Designing a minibinder against Colletotrichum LSm6

The target was the U6 snRNA-associated Sm-like protein LSm6 from Colletotrichum.

Target sequence: MENGNISQGEGKDPSSFLSDIIGNPVTVKLNSGVVYKGELQSVDGYMNIALEKTEEYVNGVKRRAYGDAFVRGNNVMYISADS

Starting binder sequence: SDEALDEVEEKLEAVAEVIEEASEKEKKIMKKILKKAEKALKIVKKEASKKNLKKALKILNKAIDIVKASKGHPNIRLVFAIPLKMLYKYLKNN

In silico complex, binder last:
Amino acid sequence: MENGNISQGEGKDPSSFLSDIIGNPVTVKLNSGVVYKGELQSVDGYMNIALEKTEEYVNGVKRRAYGDAFVRGNNVMYISADS
Amino acid sequence: SDEALDEVEEKLEAVAEVIEEASEKEKKIMKKILKKAEKALKIVKKEASKKNLKKALKILNKAIDIVKASKGHPNIRLVFAIPLKMLYKYLKNN
């Protein structure tokens, strides 16, 4: 097989971008427009995200608080620093 | 597929809006990353030939390098993680 796939082994894969941010507060904007704010607990190689101490916002209004939340990567529009 | 690229484009548009809220120092770095990601996307949206996929991946890797070199700016890694991962996956799988 050609070495076109070797880029996965070179540390270029963006799935590693967030590993040192674990434990920090983040804002997660979903494709739906819903916003979660919580502490980043884990990120896997598919960009699925686990949050802790999570609050849900819709149109800037807090709707509810969760403990743990799991967000599939394909539902995420972006992640940003909290605040 | 074209749907995957349309999703990447949508997420990069959302990132562009987030960039305008960033500090001036972060904004300069993020615009550089965004410009490269958009160039890579444009190349493969025009035609997803093997040559264009390789060309786009080289450009995307430069964007990824800028993200990784942005120590002390976790927002840069956060904001670009999803769209760059999606584009990276597309270029690697096609």
């Amino acid at each position: 097989m050609e070495n076109g796939n070797i880029s996965q082994g070179e540390g270029k894969d963006p799935s590693s971008f967030l590993s040192d941010i674990i434990g920090n507060p983040v804002t997660v904007k979903l494709n739906s427009g819903v916003v979660y704010k919580g502490e980043l607990q884990s990120v896997d190689g598919y960009m699925n995200i686990a949050l802790e101490k999570t609050e849900e916002y819709v149109n800037g209004v807090k709707r509810r608080a969760y403990g743990d939340a799991f967000v599939r990567g394909n539902n995420v529009m972006y992640i940003s620093a909290d605040s | 597929s074209d749907e995957a690229l349309d999703e990447v484009e949508e997420k990069l548009e959302a990132v562009a809006e987030v960039i305008e809220e960033a500090s001036e120092k972060e904004k300069k770095i993020m615009k550089k990353i965004l410009k490269k990601a958009e160039k890579a996307l444009k190349i493969v949206k025009k035609e997803a030939s093997k040559k264009n996929l390789k060309k786009a991946l080289k450009i995307l890797n430069k964007a990824i390098d800028i993200v990784k070199a942005s120590k002390g700016h976790p927002n840069i890694r956060l904001v670009f993680a999803i769209p760059l991962k999606m584009l990276y996956k597309y270029l690697k799988n096609n």

Every structure here, and every gain, loss or tie, was predicted by computation rather than measured.

The first trial made the replacement Ile64Met in the binder's third helix, and the modelled interface deteriorated. Methionine lay against the same target residues as isoleucine, Lys12, Pro14 and Phe17, but nearby the binder's Ala81 lost touch with Phe17 and its Tyr88 with Lys12. The longer, more flexible chain may have fitted this patch less snugly. The starting design remained the reference, the best design so far and the basis for the next trial.

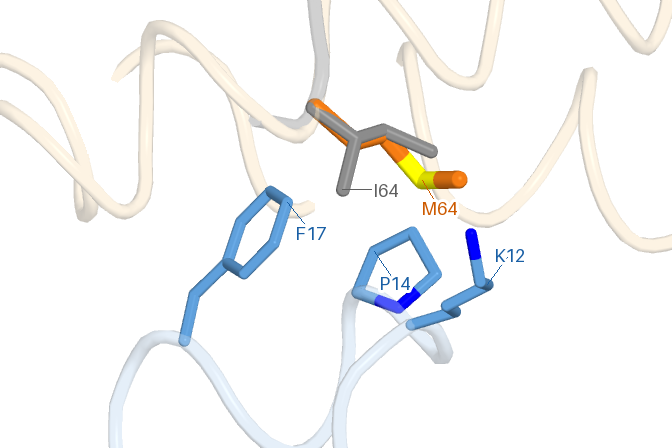
Ile64Met beside target Lys12, Pro14 and Phe17, with the old side chain in gray, the new one in orange and target residues in blue. The close-ups each come from a single predicted structure, whose polar contacts are dashed; the discussion ignores those that don't recur across predictions.

With Lys50Arg, also in the third helix, computed binding stayed about level. Neither positively charged side chain made a lasting contact with the target. The binder's Glu10 slipped away from target Met77 at no evident cost, and the reference kept its lysine.

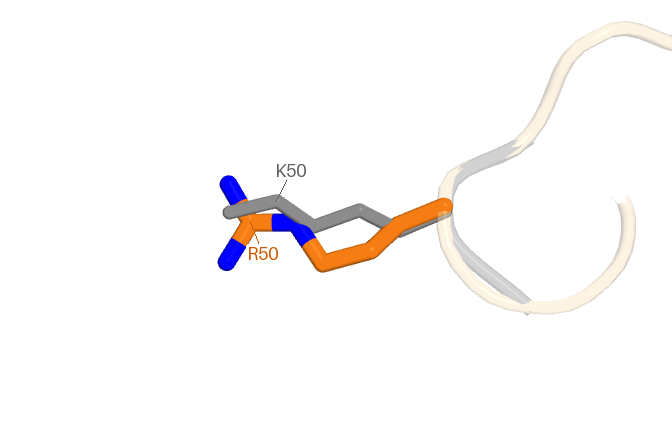
Lys50Arg, with the old binder laid onto the new pose and no target residue near enough to draw.

Lys92Gly, near the end of the fourth helix, left the modelled interface essentially unchanged. The lysine had no stable partner on the target, so removing its side chain gave up little. The replacement was not kept.

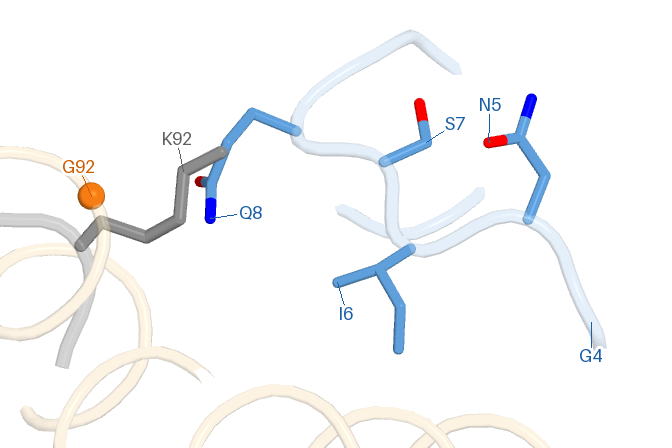
Lys92Gly with target Gly4, Asn5, Ile6, Ser7 and Gln8.

Next came Val79Glu in the fourth helix, and computed binding went down. Valine had rested against target Ser80 while its backbone formed a hydrogen bond with the backbone of Ile79, in a target strand. Glutamate lost that bond and only grazed Tyr78, Ile79 and Ser80. A charged group, which is costly to shield from water, probably suited this close approach poorly.

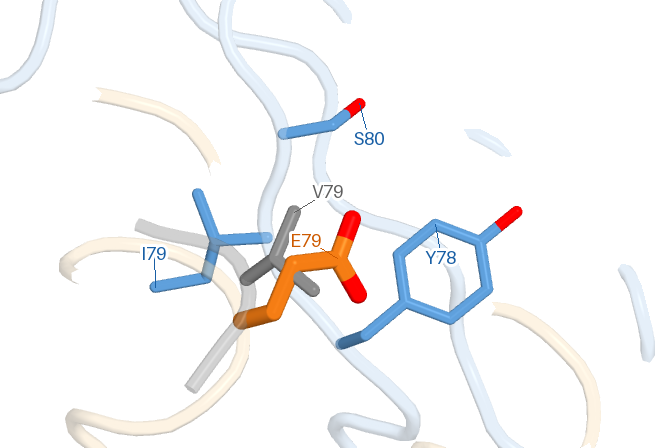
Val79Glu next to target Tyr78, Ile79 and Ser80.

When Leu78Tyr was tried one position earlier, the modelled interface deteriorated. Leucine had nestled between the target's helix, at Leu18 and Ile21, and its strands, at Val26, Ile79, Ser80 and Ala81. Tyrosine added a hydrogen bond to target Asn24 but lost Leu18, while the binder's Pro74 and Glu10 parted from target Ile21 and Met77, respectively. The rigid ring was probably too large for this mostly nonpolar pocket.

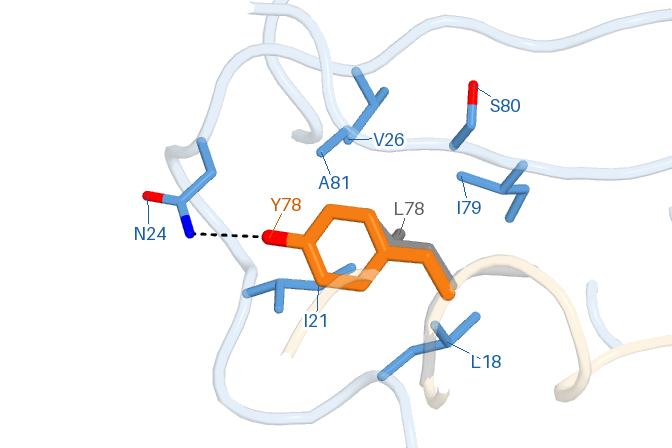
Leu78Tyr among target Leu18, Ile21, Asn24, Val26, Ile79, Ser80 and Ala81.

Ala81Val, in the binder's fourth helix, made little difference to computed binding. Valine kept alanine's contacts with target Phe17 and Leu18 and also reached Met47. There seemed to be room for the extra bulk but no reward for it, so the reference stayed as it was.

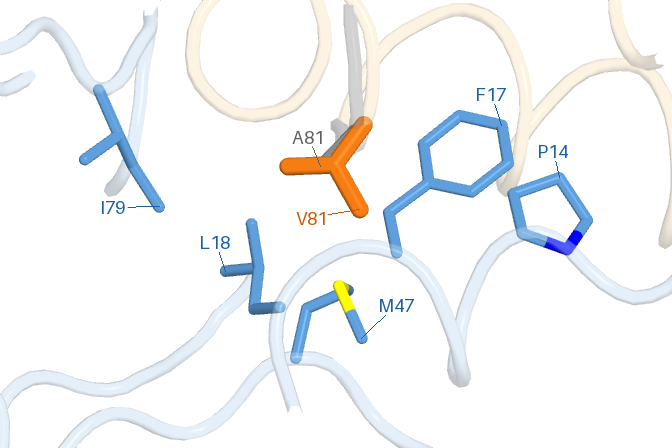
Ala81Val with target Pro14, Phe17, Leu18, Met47 and Ile79.

The following trial introduced Ile64Gln, and computed binding fell. Glutamine still touched target Lys12, Pro14 and Phe17, and gained a hydrogen bond to the Lys12 backbone. However, the binder's Val67 and Ala81 both lost Phe17, and its Lys68 lost a hydrogen bond to the backbone of target Gly11. Like methionine, glutamine disturbed its neighbors, suggesting that isoleucine's compact, branched shape helped hold this patch together.

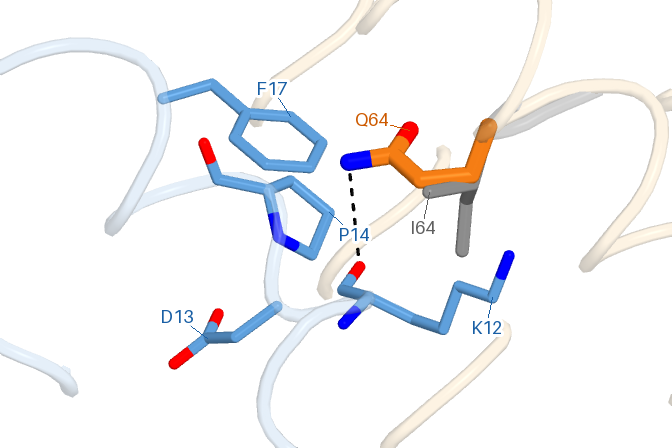
Ile64Gln beside target Lys12, Asp13, Pro14 and Phe17.

After Phe80Leu in the fourth helix, the modelled interface was neither better nor worse. Phenylalanine had only brushed target Phe17, and leucine made no persistent contact. The ring evidently contributed little to the interface, and the replacement was set aside.

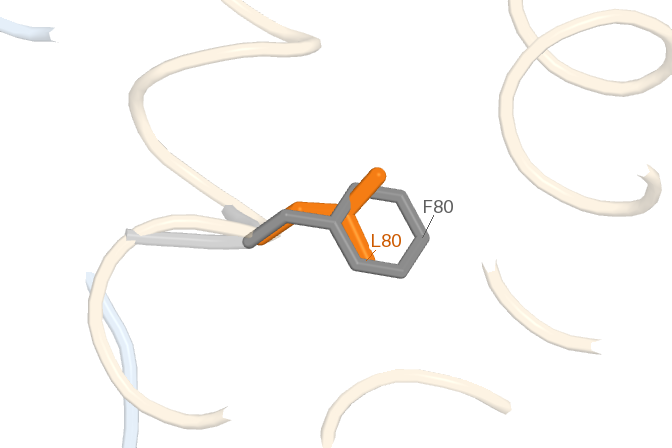
Phe80Leu, with no target residue close enough to be shown.

The binder then received Ala81Ser, and the modelled interface improved. Alanine had touched target Phe17 and Leu18, whereas serine touched only Leu18. Serine adds a small polar hydroxyl, but no new hydrogen bond to the target appeared, so the contacts did not explain the gain. This design became the reference, and Ser81 was carried forward.

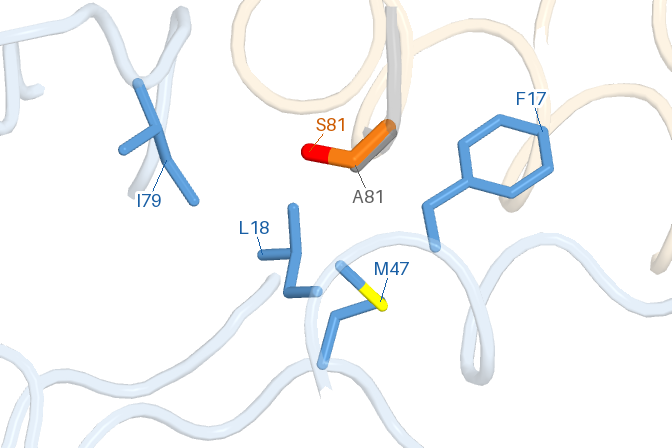
Ala81Ser near target Phe17, Leu18, Met47 and Ile79.

Arg77His, in the fourth helix, left computed binding roughly where it was. Arginine had leaned on target Phe17 and formed a salt bridge with Asp20. Histidine kept the Phe17 contact and traded the salt bridge for a hydrogen bond to the Phe17 backbone. One polar interaction may have made up for the other, and the reference retained arginine.

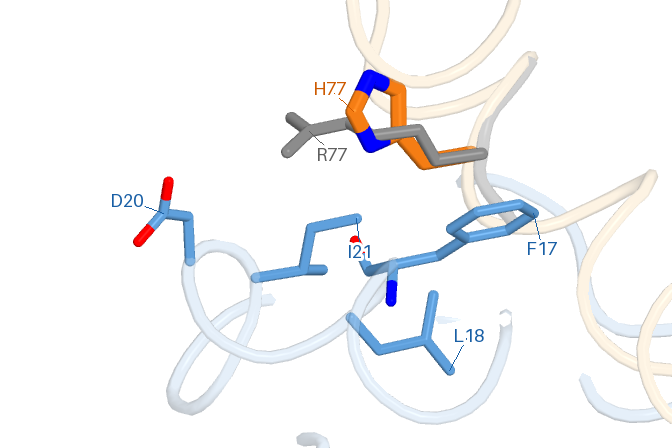
Arg77His alongside target Phe17, Leu18, Asp20 and Ile21.

In the first helix, Lys11Tyr was tested, and computed binding dropped sharply. Lysine had lain along target Met77 and formed hydrogen bonds with Asn31 and the backbone of Val76, both in loops. Tyrosine preserved all three interactions and packed against Val76 too, although the binder's Glu10 lost Met77. That hardly accounted for so large a fall. Perhaps the site preferred lysine's charged tip and slender chain to a neutral ring.

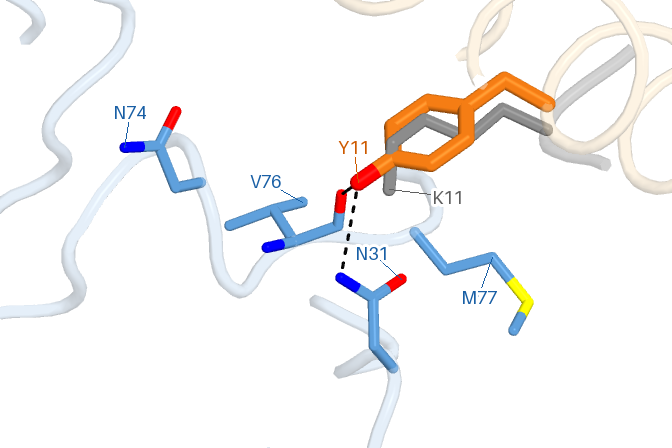
Lys11Tyr with target Asn31, Asn74, Val76 and Met77.

With Asn75Trp, early in the fourth helix, the modelled interface deteriorated badly. Asparagine had sat against target Ala81 and formed a hydrogen bond with its backbone. Tryptophan gave up both interactions and rested on Ser80 instead. The binder's Arg77 and Ser81 each gained an interaction with target Phe17, but this did not compensate. A small amide was apparently much better placed to meet the strand's backbone than a bulky indole.

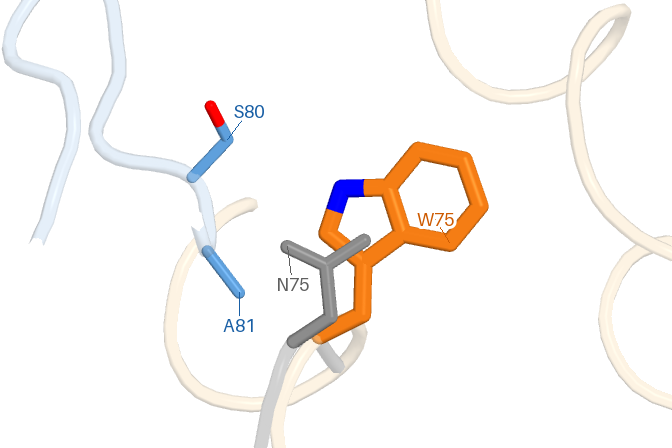
Asn75Trp next to target Ser80 and Ala81.

Another trial made the replacement Val79Asn, and computed binding went down steeply. Asparagine retained the backbone hydrogen bond with target Ile79 and added another bond to that backbone, but lost valine's packing against Ser80. Elsewhere, the binder's Lys11 lost target Met77 while its Ser81 gained Phe17. Both glutamate and asparagine had now weakened the Ser80 contact, suggesting that a compact nonpolar side chain mattered more here than extra hydrogen bonding.

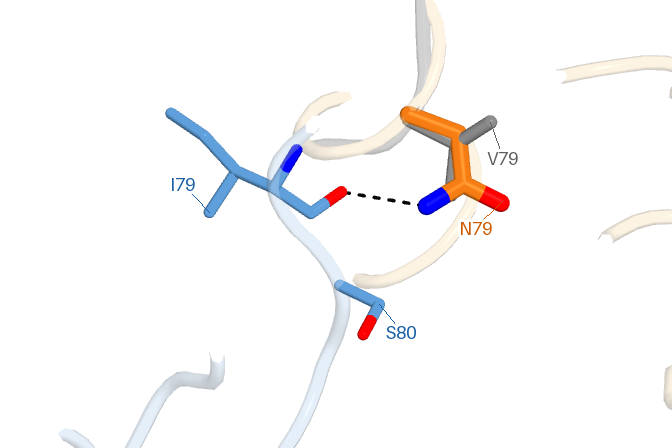
Val79Asn beside target Ile79 and Ser80.

Lys11Leu followed, and the modelled interface deteriorated. Leucine still lay on target Met77, but with no polar tip it could not make lysine's hydrogen bonds to Asn31 and Val76. The binder's Glu10 again lost Met77. Tyrosine had kept those bonds and fared worse still, so they could not be the whole story; what both replacements lacked was lysine's positive charge and long, flexible reach.

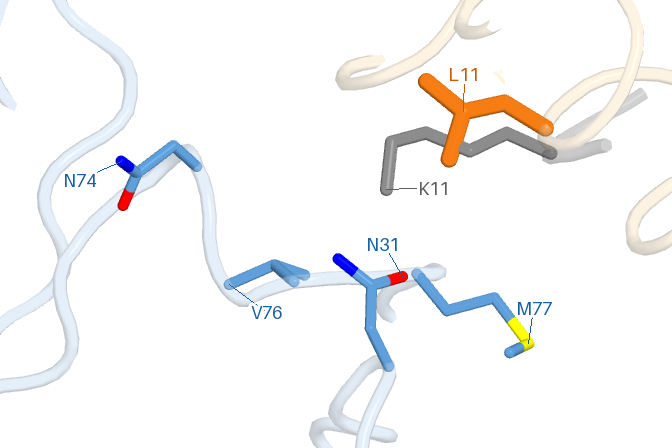
Lys11Leu with target Asn31, Asn74, Val76 and Met77.

In the third helix, Val67Arg was tried, and computed binding fell by a wide margin. Valine had sat against target Phe17, whereas arginine reached over to Pro14, touching it and forming a hydrogen bond with its backbone. The binder's Arg77 gained a bond to the Phe17 backbone, but its Leu78, Ser81 and Ile82 lost target Val26, Leu18 and Ile79, respectively. The long, charged side chain seemed to have unseated the fourth helix from its nonpolar contacts.

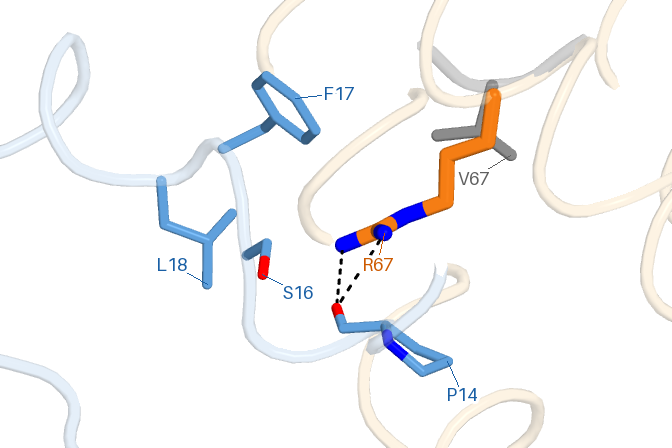
Val67Arg near target Pro14, Ser16, Phe17 and Leu18.

The fourth helix then received Lys85Phe, and computed binding went up. Lysine had touched target Asp13, Pro14, Ser15 and Met47, with a salt bridge to Asp13 and a hydrogen bond to the Gly45 backbone. Phenylalanine gave up both polar links and settled against Pro14, Ser15, Gly45, Tyr46 and Met47, while the binder's Lys89, a turn further along, took over the salt bridge to Asp13. The ring probably covered this largely uncharged surface better, with Asp13 still finding a partner. The design with Ser81 and Phe85 became the reference.

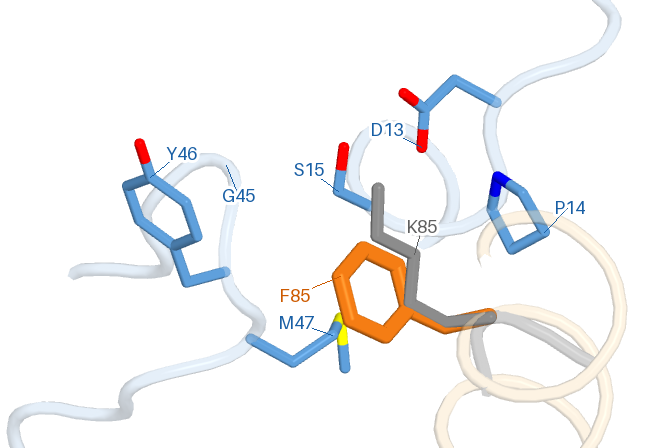
Lys85Phe among target Asp13, Pro14, Ser15, Gly45, Tyr46 and Met47.

With Val67Phe, the modelled interface deteriorated severely. Valine had rested on target Phe17, but the new design could not be placed on the target with confidence, so its contacts were uncertain. Since both charged arginine and nonpolar phenylalanine had done so poorly, limited space was the likeliest shared cause. The reference kept valine.

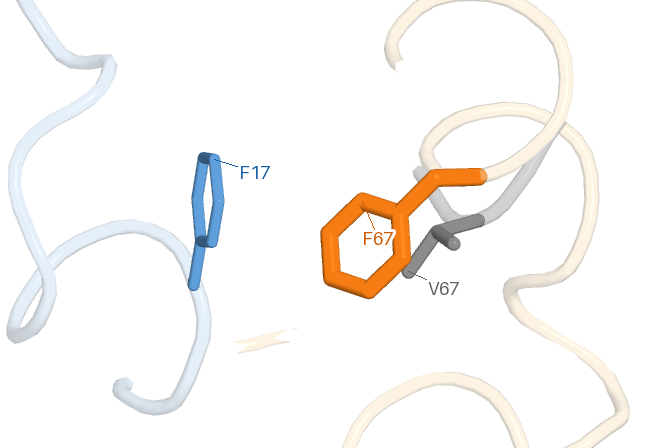
Val67Phe beside target Phe17.

The best design overall therefore carried Ala81Ser/Lys85Phe. Its computed binding was far better than that of the starting design, and its interface was predicted with confidence.

Final binder sequence: SDEALDEVEEKLEAVAEVIEEASEKEKKIMKKILKKAEKALKIVKKEASKKNLKKALKILNKAIDIVKASKGHPNIRLVFSIPLFMLYKYLKNN

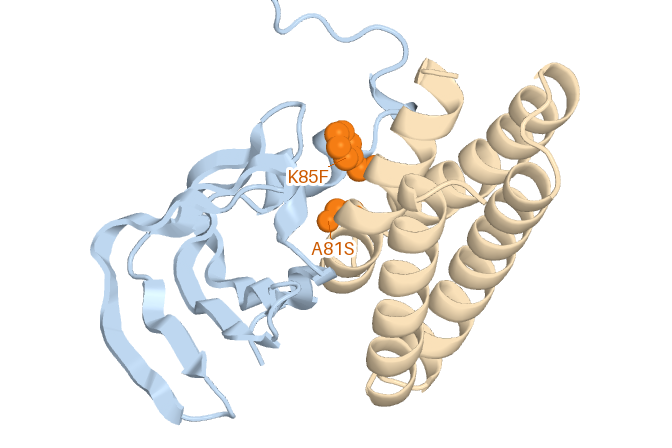
The whole final complex, with the target in pale blue, the binder in pale orange and the side chains that differ from the start as orange spheres.

Taken together, the predictions favored a binder whose fourth helix lay between the target's helix and strands, supported by the first and third helices. The nonpolar contacts called for closely matched shapes: leucine at binder position 78 for the pocket around target Leu18, Ile21 and Val26, valine at 79 against target Ser80, and isoleucine at 64 and valine at 67 against target Phe17. The binder's Ile82, Leu84 and Tyr88 also packed against the target, but were never varied. An aromatic ring was favored at binder position 85, facing target Pro14, Tyr46 and Met47, with the binder's Lys89 pairing with target Asp13.

Among polar residues, the predictions favored lysine at binder position 11, reaching target Asn31 and the Val76 backbone, and asparagine at 75, meeting the backbone of target Ala81. Serine did best at binder position 81, for reasons that stayed unclear. Position 77 accepted arginine or histidine, and positions 50, 80 and 92 were indifferent to the replacements tried.

The predictions argued against large rings at binder positions 11, 67, 75 and 78, long flexible chains at 64 and 67, polar side chains at 79, and losing the lysine at 11. Above all, they favored preserving the existing fit, since a new hydrogen bond repeatedly failed to make up for the packing lost around it.